# Nanobody substitutions against a Streptomyces tetratricopeptide repeat protein

Target, a tetratricopeptide repeat protein from Streptomyces (possibly a single domain of it): MIHAKLGDLTAAEEHLHLALDIHGLDRKRTRAIVLADLGHVQLKRGNSETALATWREFLDCADGVQSVRINDGLTNIAARVTSMPDSRAAAELGERIAARA

Starting nanobody (VHH), numbered sequentially along the chain: QVQLVESGGGLVQPGGSLRLSCAASGITISTAWLGWYRQAPGKQRELVARSYTSGGTGYADSVKGRFTISRDNDKSTVYLQMNSLKPEDTAVYYCNIFAGDLDRGRIYYSWGQGTQVTVSS

Structure prediction before any mutation:
Amino acid sequence: MIHAKLGDLTAAEEHLHLALDIHGLDRKRTRAIVLADLGHVQLKRGNSETALATWREFLDCADGVQSVRINDGLTNIAARVTSMPDSRAAAELGERIAARA
Amino acid sequence: QVQLVESGGGLVQPGGSLRLSCAASGITISTAWLGWYRQAPGKQRELVARSYTSGGTGYADSVKGRFTISRDNDKSTVYLQMNSLKPEDTAVYYCNIFAGDLDRGRIYYSWGQGTQVTVSS
Repeated sequence: MIHAKLGDLTAAEEHLHLALDIHGLDRKRTRAIVLADLGHVQLKRGNSETALATWREFLDCADGVQSVRINDGLTNIAARVTSMPDSRAAAELGERIAARA
Repeated sequence: QVQLVESGGGLVQPGGSLRLSCAASGITISTAWLGWYRQAPGKQRELVARSYTSGGTGYADSVKGRFTISRDNDKSTVYLQMNSLKPEDTAVYYCNIFAGDLDRGRIYYSWGQGTQVTVSS
């Protein structure tokens, strides 16, 4: 989880996008961990719909991957999604996480 | 261990009402999404109503205006008030809980055993 001020959040998001762009980031586990963190930063910046889209990509990337870090990511996202204001996107993501559980 | 126990089902005539209850134990429901699902014979289980931690609710189109989900966090209970019942509402009704718990590193996703609702003319 990234704990940062607003200006730090902009830099954090830019850094996470660069991590996704780096050639050689070919491991599903590593990519999924980056996507989980990116969604949290996007949410803290107030971009909740973007965060939900990023977390859908996390789920795609994590499919079939066994990892403590992936499980931690799932738990953190689940906690955030169940705490969010009502939205169809949050509900759909929550259902998808629940089905995987 | 999380346990969910549904009650309040029964036989009712069309146009009648029933109130379903679901008592939860082994979990705090105030931080959870709660839901009612139903399954008619030979059909897939479908979401009927959901109660979010925000206080918001969602309903299947087929039940909007007739069913109301509510929760009592102090009693660890979720309810489904069903009015203007139709034969099409005949099904086993299940309550469901979904929550993430960061302190324990767990996802809770649990179902009750179900309660039968039969709407018969």

All structures and binding outcomes were computed, and none was measured.

## R50H and D101T

In the binder, R50 of CDR2 formed a salt bridge with target E95, and D101 of CDR3 grazed target T75. With R50H and D101T made, the binder was predicted to bind worse than the starting design, which remained the incumbent. The mutant could not be placed reliably on the target. Histidine is shorter than arginine and mostly uncharged, so loss of the salt bridge was a plausible cause, although D101T may have contributed.

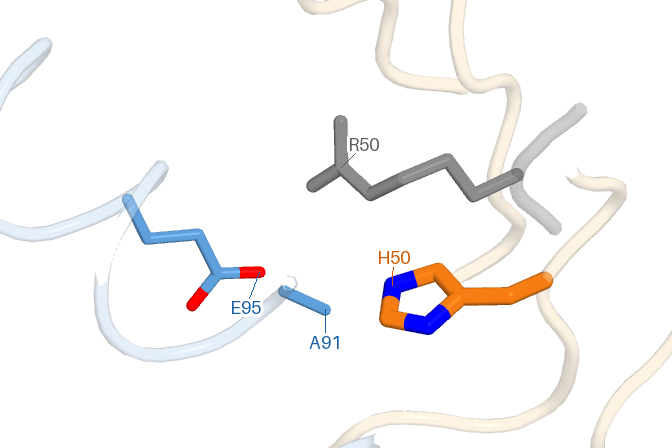
R50H beside target A91 and E95, with the old side chain gray, the new one orange and target residues blue. In every panel, a dashed line is a polar contact in that particular model; the text follows the consensus of the predictions, so the two can differ.

## G56E and F98Y

Binder G56 (CDR2) lay at the edge of target D86, while binder F98 (CDR3) rested against target A78, T82, G94, I97 and A98. The G56E/F98Y variant was predicted to bind less tightly than the incumbent. Its position on the target was uncertain. Either substitution could have been responsible, since one put an acid near an acid and the other brought a hydroxyl to a largely nonpolar patch.

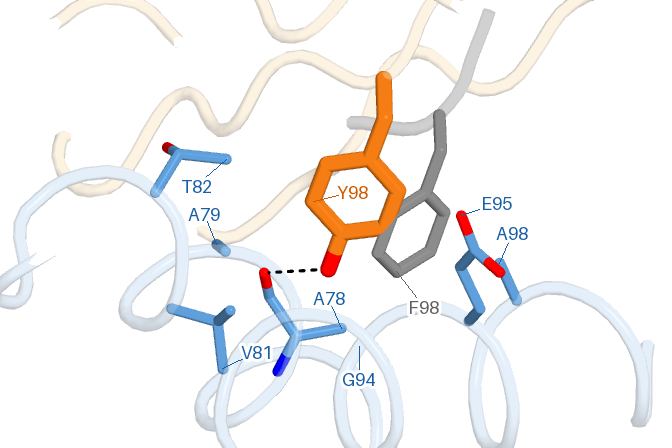
F98Y with target A78, T82, G94, E95 and A98.

## F98S

F98S alone replaced the binder ring that covered the target's helical surface from A78 and T82 to I97 and A98. The mutant was classified as affinity-reducing in the prediction. No dependable binding mode emerged, probably because a small, polar serine could not cover that hydrophobic surface.

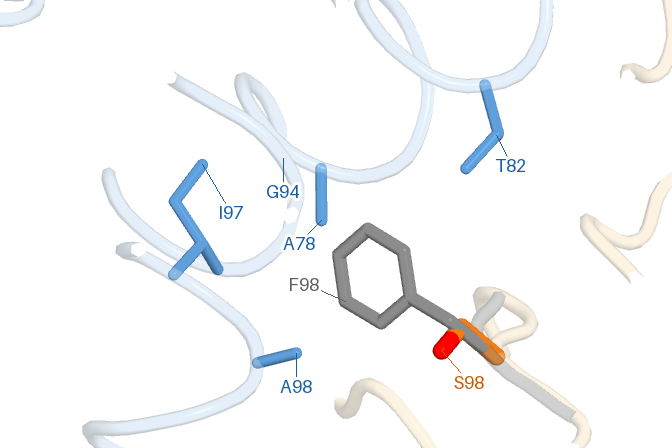
F98S laid onto the earlier design's pose, with target A78, T82, G94, I97 and A98.

## G100L

Binder G100 (CDR3) made only glancing contact with target T75, A78, A79 and T82. When G100L was made, the binder was expected to bind worse. The model found no convincing arrangement of the complex. Glycine may have let the loop approach the helix too closely to leave room for a side chain.

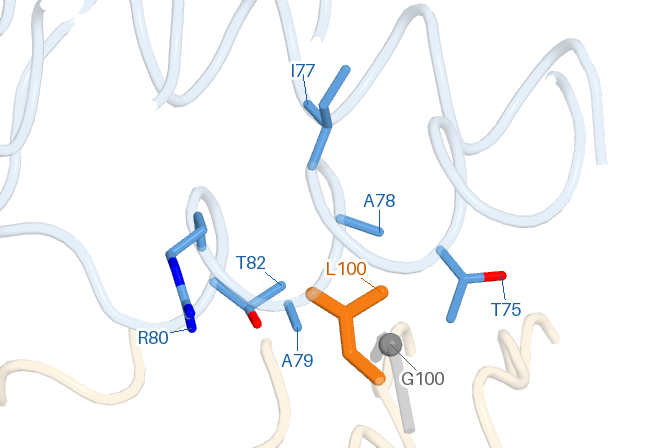
G100L laid onto the earlier design's pose, with target T75, A78, A79 and T82.

## I107L

Binder I107 (CDR3) lay against target L74, T75 and A78. The I107L variant was predicted to bind less tightly than the incumbent. It could not be positioned with confidence. Leucine retains the size and hydrophobicity of isoleucine, so altered branching or backbone preference may have mattered, but the contacts did not settle the cause.

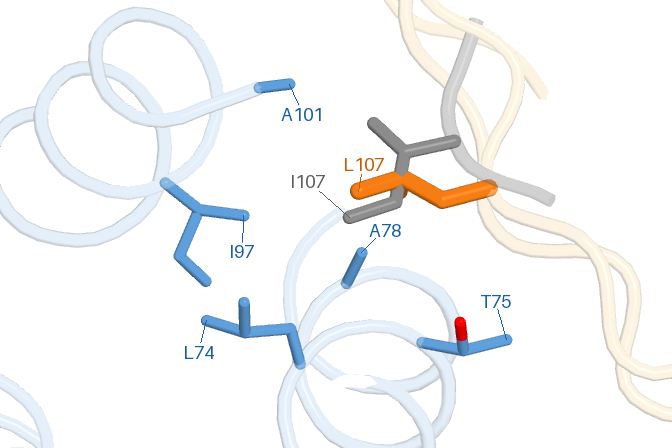
I107L with target L74, T75, A78 and I97.

## L102F and I107L

L102F was combined with I107L in CDR3, where L102 touched target T75, N76 and A79, and I107 touched target L74, T75 and A78. This mutant was computed to be affinity-reducing, and the starting design stayed. Its placement was unresolved. Because I107L had been unfavorable alone, little could be inferred about phenylalanine at binder position 102.

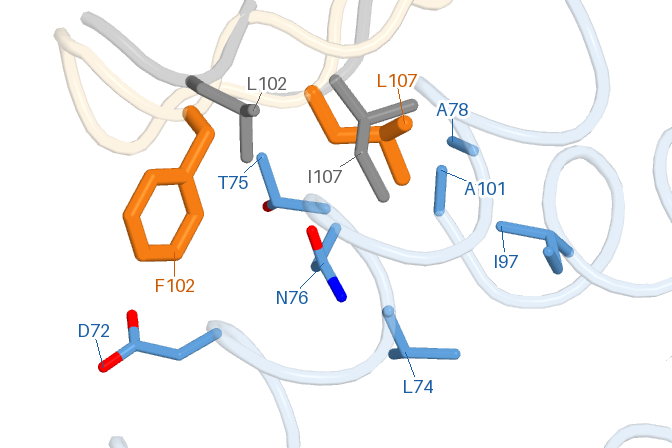
I107L and L102F with target L74, T75, N76 and A78.

## I107P and Y109N

In CDR3, I107 contacted target L74, T75 and A78, and Y109 leaned on target A98. With I107P and Y109N made, the binder was predicted to bind far better, and this mutant became the incumbent.

P107 had no persistent target contact, whereas N109 hydrogen-bonded to the backbone of target A98. Elsewhere, binder W33 gained packing with target E95, binder Y52 gained a hydrogen bond to it, and binder A99 settled against target A78. Binder Y52 and L102 lost their packing with target D86 and N76, respectively. Proline may have constrained the loop while asparagine anchored it, but their contributions were not separated.

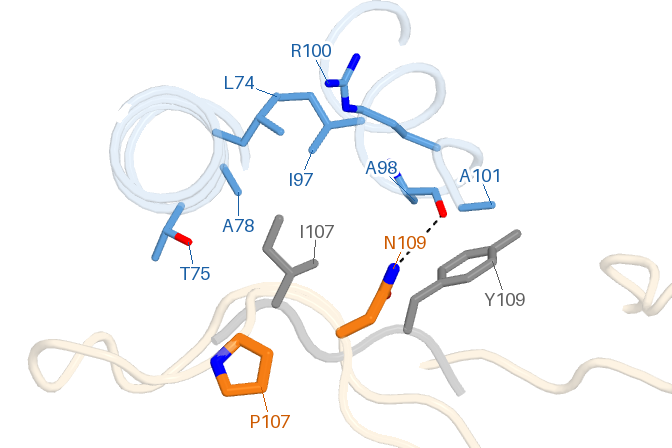
I107P and Y109N with target L74, T75, A78, I97 and A98.

## W33L and F98I

Binder W33 (CDR1) covered target T82, A91, G94 and E95, sharing T82 and G94 with binder F98. The W33L/F98I variant was predicted to bind far less tightly than the incumbent. No reliable complex was obtained. Both substitutions exchanged a broad ring for a smaller aliphatic group, which probably left the shallow surface poorly covered.

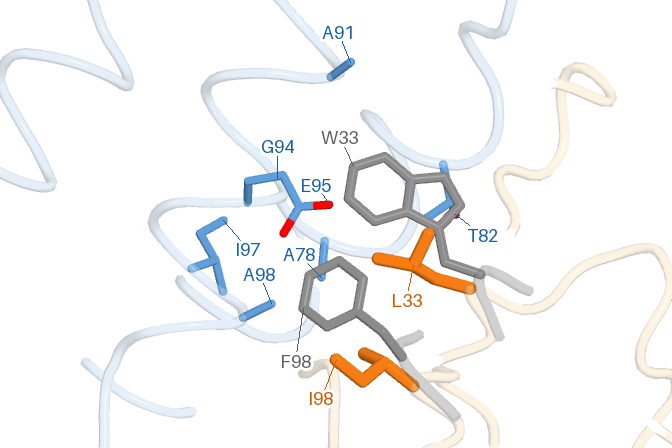
F98I and W33L laid onto the earlier design's pose, with target A78, T82, A91, G94 and E95.

## N109I

N109I replaced the binder amide that hydrogen-bonded to the backbone of target A98. The prediction classed this mutant as strongly affinity-reducing. I109 instead touched the target's terminal A101, and binder W33 lost its packing with target E95. An isoleucine side chain cannot form hydrogen bonds, suggesting that the polar anchor was worth more than the new nonpolar contact.

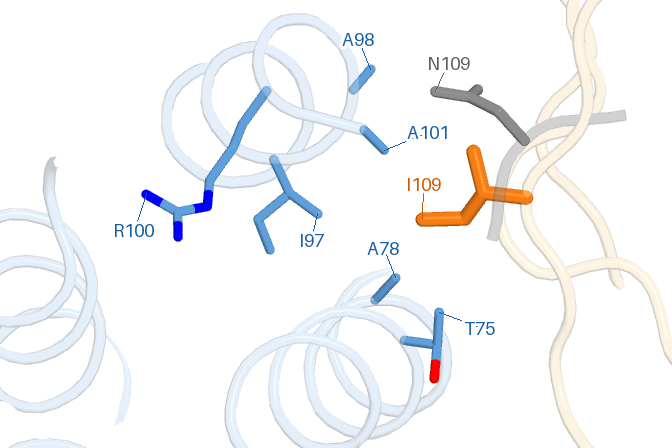
N109I with target I97, A98, R100 and A101.

## F98I

F98I was made alone, at the binder residue contacting target A78, T82, G94, I97 and A98. With this substitution, the binder was expected to bind far worse. Its orientation on the target became uncertain. Hydrophobicity alone was apparently insufficient, and the reach and flat face of phenylalanine probably mattered too. F98I could thus have accounted for the W33L/F98I result by itself.

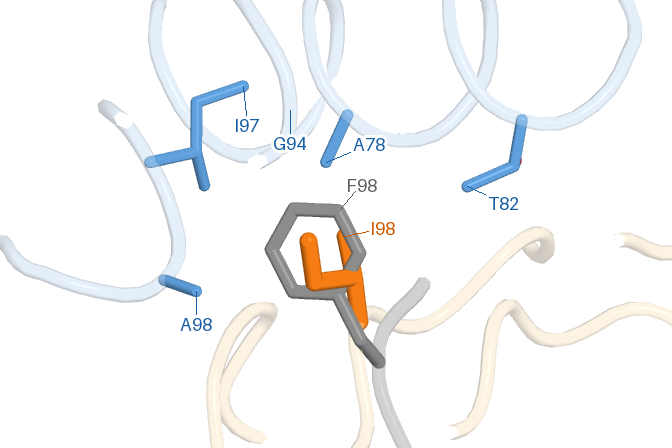
F98I with target A78, T82, G94, I97 and A98.

## T31S and A99G

Binder T31 (CDR1) brushed target T82, and binder A99 (CDR3) sat against target A78 and T82. The T31S/A99G variant was predicted to bind more tightly than the incumbent and replaced it, retaining I107P and Y109N. S31 still brushed T82, and G99 only skimmed A78 and T82. The contacts did not explain the gain. Glycine may have eased the loop's fit, but neither substitution was tested alone.

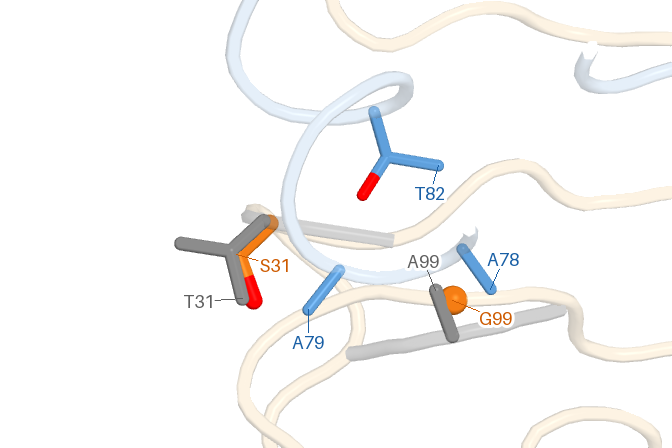
A99G and T31S with target A78, A79 and T82.

## W33L and F98Y

W33L and F98Y altered the binder rings that met over target T82 and G94, with W33 extending to target A91 and E95, and F98 to target A78, I97 and A98. The mutant was computed to be strongly affinity-reducing. It had no well-defined placement. A smaller surface at position 33, a buried hydroxyl at position 98, or both could have been responsible.

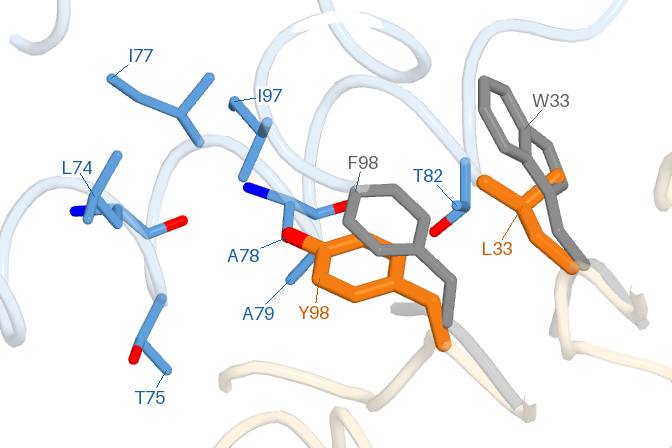
F98Y and W33L laid onto the earlier design's pose, with target L74, A78, T82 and I97.

## A32G and G105N

Neither binder A32 (CDR1) nor binder G105 (CDR3) contacted the target consistently. When A32G and G105N were made, the binder was predicted to bind worse. The new residues also stayed clear of the target, but binder L102 lost its packing with target T75. An indirect change in loop conformation was a possible explanation.

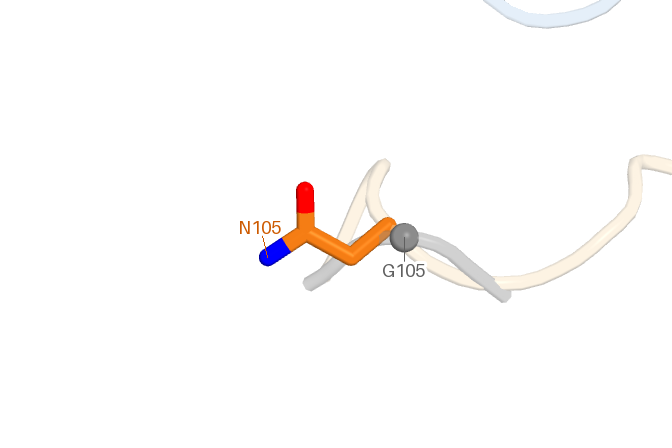
G105N, with no target residue close enough to be drawn.

## G100A

In the incumbent, the backbone of binder G100 hydrogen-bonded to target T82. The G100A variant was predicted to bind far less tightly. The model could not settle on a binding mode. Together with G100L, this suggested that even a methyl group crowded the target helix, or that the loop needed a backbone conformation favored by glycine.

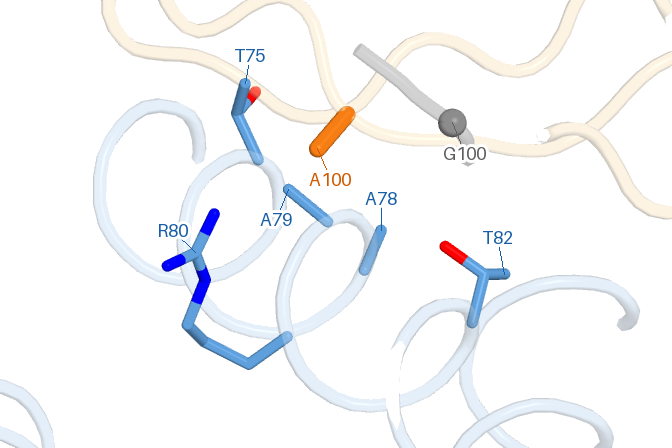
G100A laid onto the earlier design's pose, with target T75, A78, A79 and T82.

## G99R

Binder G99 made light contact with target A78 and T82. The G99R mutant was classified as strongly affinity-reducing in the prediction. R99 touched the same residues just as lightly, so the contacts did not account for the loss. A long, charged side chain may have disturbed the loop between binder F98 and G100.

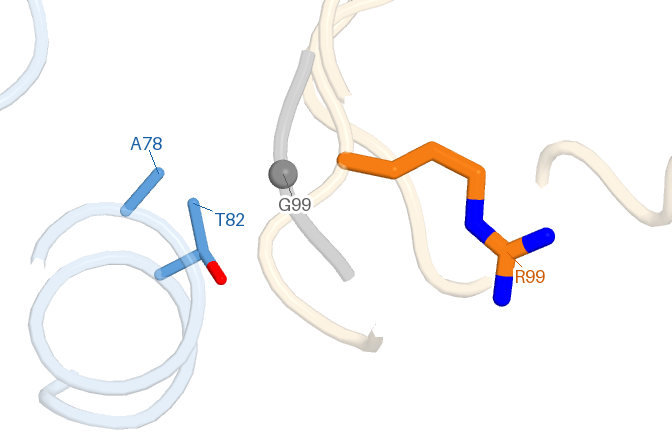
G99R with target A78 and T82.

## Y52F and G99T

Binder Y52 (CDR2) lay against target E95 and hydrogen-bonded to it, while binder G99 skimmed target A78 and T82. With Y52F and G99T made, the binder was expected to bind far worse. The complex was not modelled with confidence. Phenylalanine removed the hydrogen-bonding hydroxyl, and threonine added a branched side chain where arginine had already been unfavorable. Either could have caused the decline.

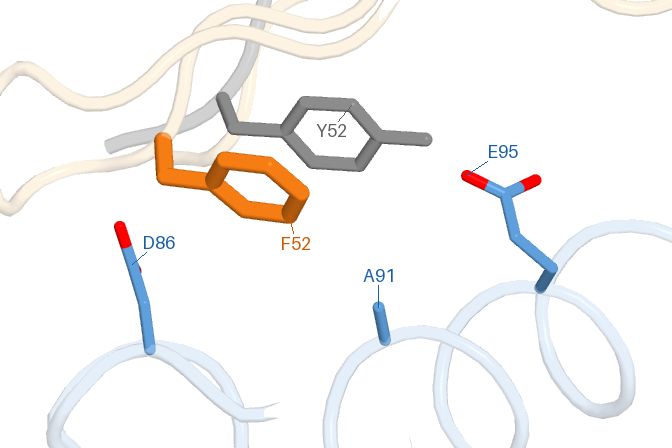
Y52F with target D86, A91 and E95.

## R50Y and Y108V

Binder R50 held its salt bridge with target E95, and binder Y108 (CDR3) now covered target L74, T75, A78 and I97, much of the surface first occupied by binder I107. The R50Y/Y108V variant was predicted to bind far less tightly than the incumbent. No trustworthy placement was found. Loss of the charge pair and of aromatic coverage were both plausible causes.

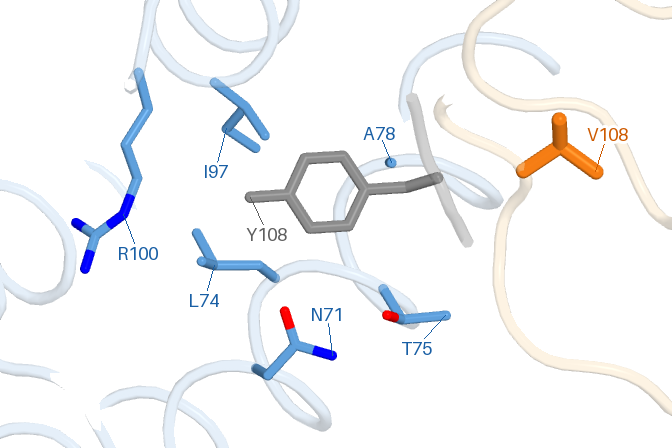
Y108V laid onto the earlier design's pose, with target L74, T75, A78 and I97.

## L34A

Binder L34 (CDR1), next to W33, had no lasting contact with the target. The L34A mutant was computed to be affinity-enhancing and became the incumbent.

A34 also remained off the interface. Binder W33 regained packing with target V81, and in the binder framework Y37 hydrogen-bonded to target E95 while L47 rested against it. The hydrogen bond from binder Y52 to target E95 was lost, as was packing between binder S54 and target P85. Position 34 usually faces the nanobody core, so a smaller residue may have let its neighbors reseat.

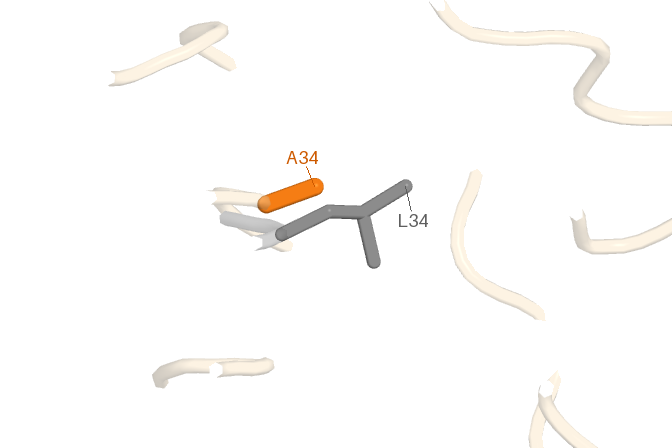
L34A, with no target residue close enough to be drawn.

## G100A and L102V

Binder G100 hydrogen-bonded through its backbone to target T82, and binder L102 lay against target T75 and A79. With G100A and L102V made, the binder was predicted to bind far worse, and the incumbent was kept. Its placement was again uncertain. G100A alone had caused a large predicted loss, so the effect of the shorter valine remained unknown.

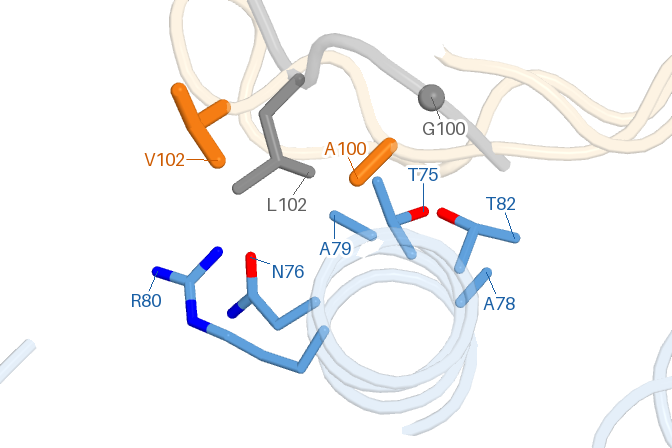
G100A and L102V laid onto the earlier design's pose, with target T75, A78, A79 and T82.

## Final design

The best design carried T31S, L34A, A99G, I107P and Y109N. It was predicted to bind far better than the starting design, although confidence in its modelled interface was only moderate.

Final sequence: QVQLVESGGGLVQPGGSLRLSCAASGITISSAWAGWYRQAPGKQRELVARSYTSGGTGYADSVKGRFTISRDNDKSTVYLQMNSLKPEDTAVYYCNIFGGDLDRGRPYNSWGQGTQVTVSS

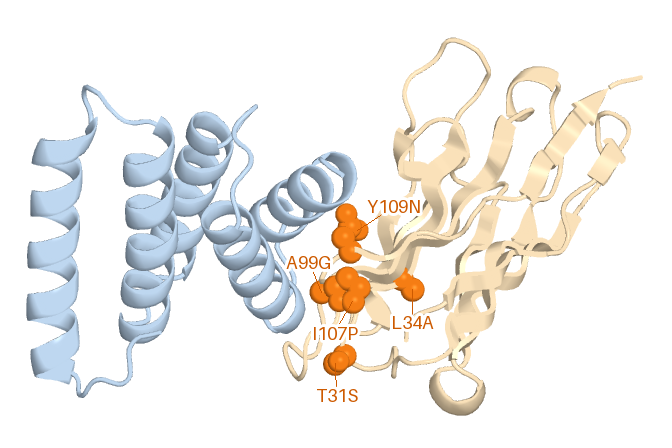
The final complex, with the target pale blue, the binder pale orange and side chains that differ from the start as orange spheres.

## What the predictions favored

The predictions favored broad aromatic side chains over the target's helical surface, which was rich in small residues. Binder F98 covered target A78, T82, G94, I97 and A98, and neither serine nor isoleucine could replace it. Binder W33 covered target V81, T82, A91 and G94, and Y108 covered target L74, T75, A78 and I97. Binder L102 added aliphatic contact with target T75 and A79. These last three positions were changed only in pairs, so their individual importance was less certain.

Polar partners surrounded this patch. Target E95 was met by the positive charge of binder R50 and a hydrogen bond from binder Y37. Binder T53 bonded to the backbone of target T82, S54 to target D86, and N109 to the backbone of target A98, where asparagine was strongly preferred to isoleucine.

In the binder's CDR3, the predictions favored glycine at position 100, whose backbone bonded to target T82, a small residue at 99, and proline at 107 in combination with N109. Alanine at binder position 34 appeared to help indirectly. The changes to avoid were added bulk at 99 or 100, loss of the ring at 98, loss of the hydrogen bond at 109 and, less certainly, removal of the charge at 50.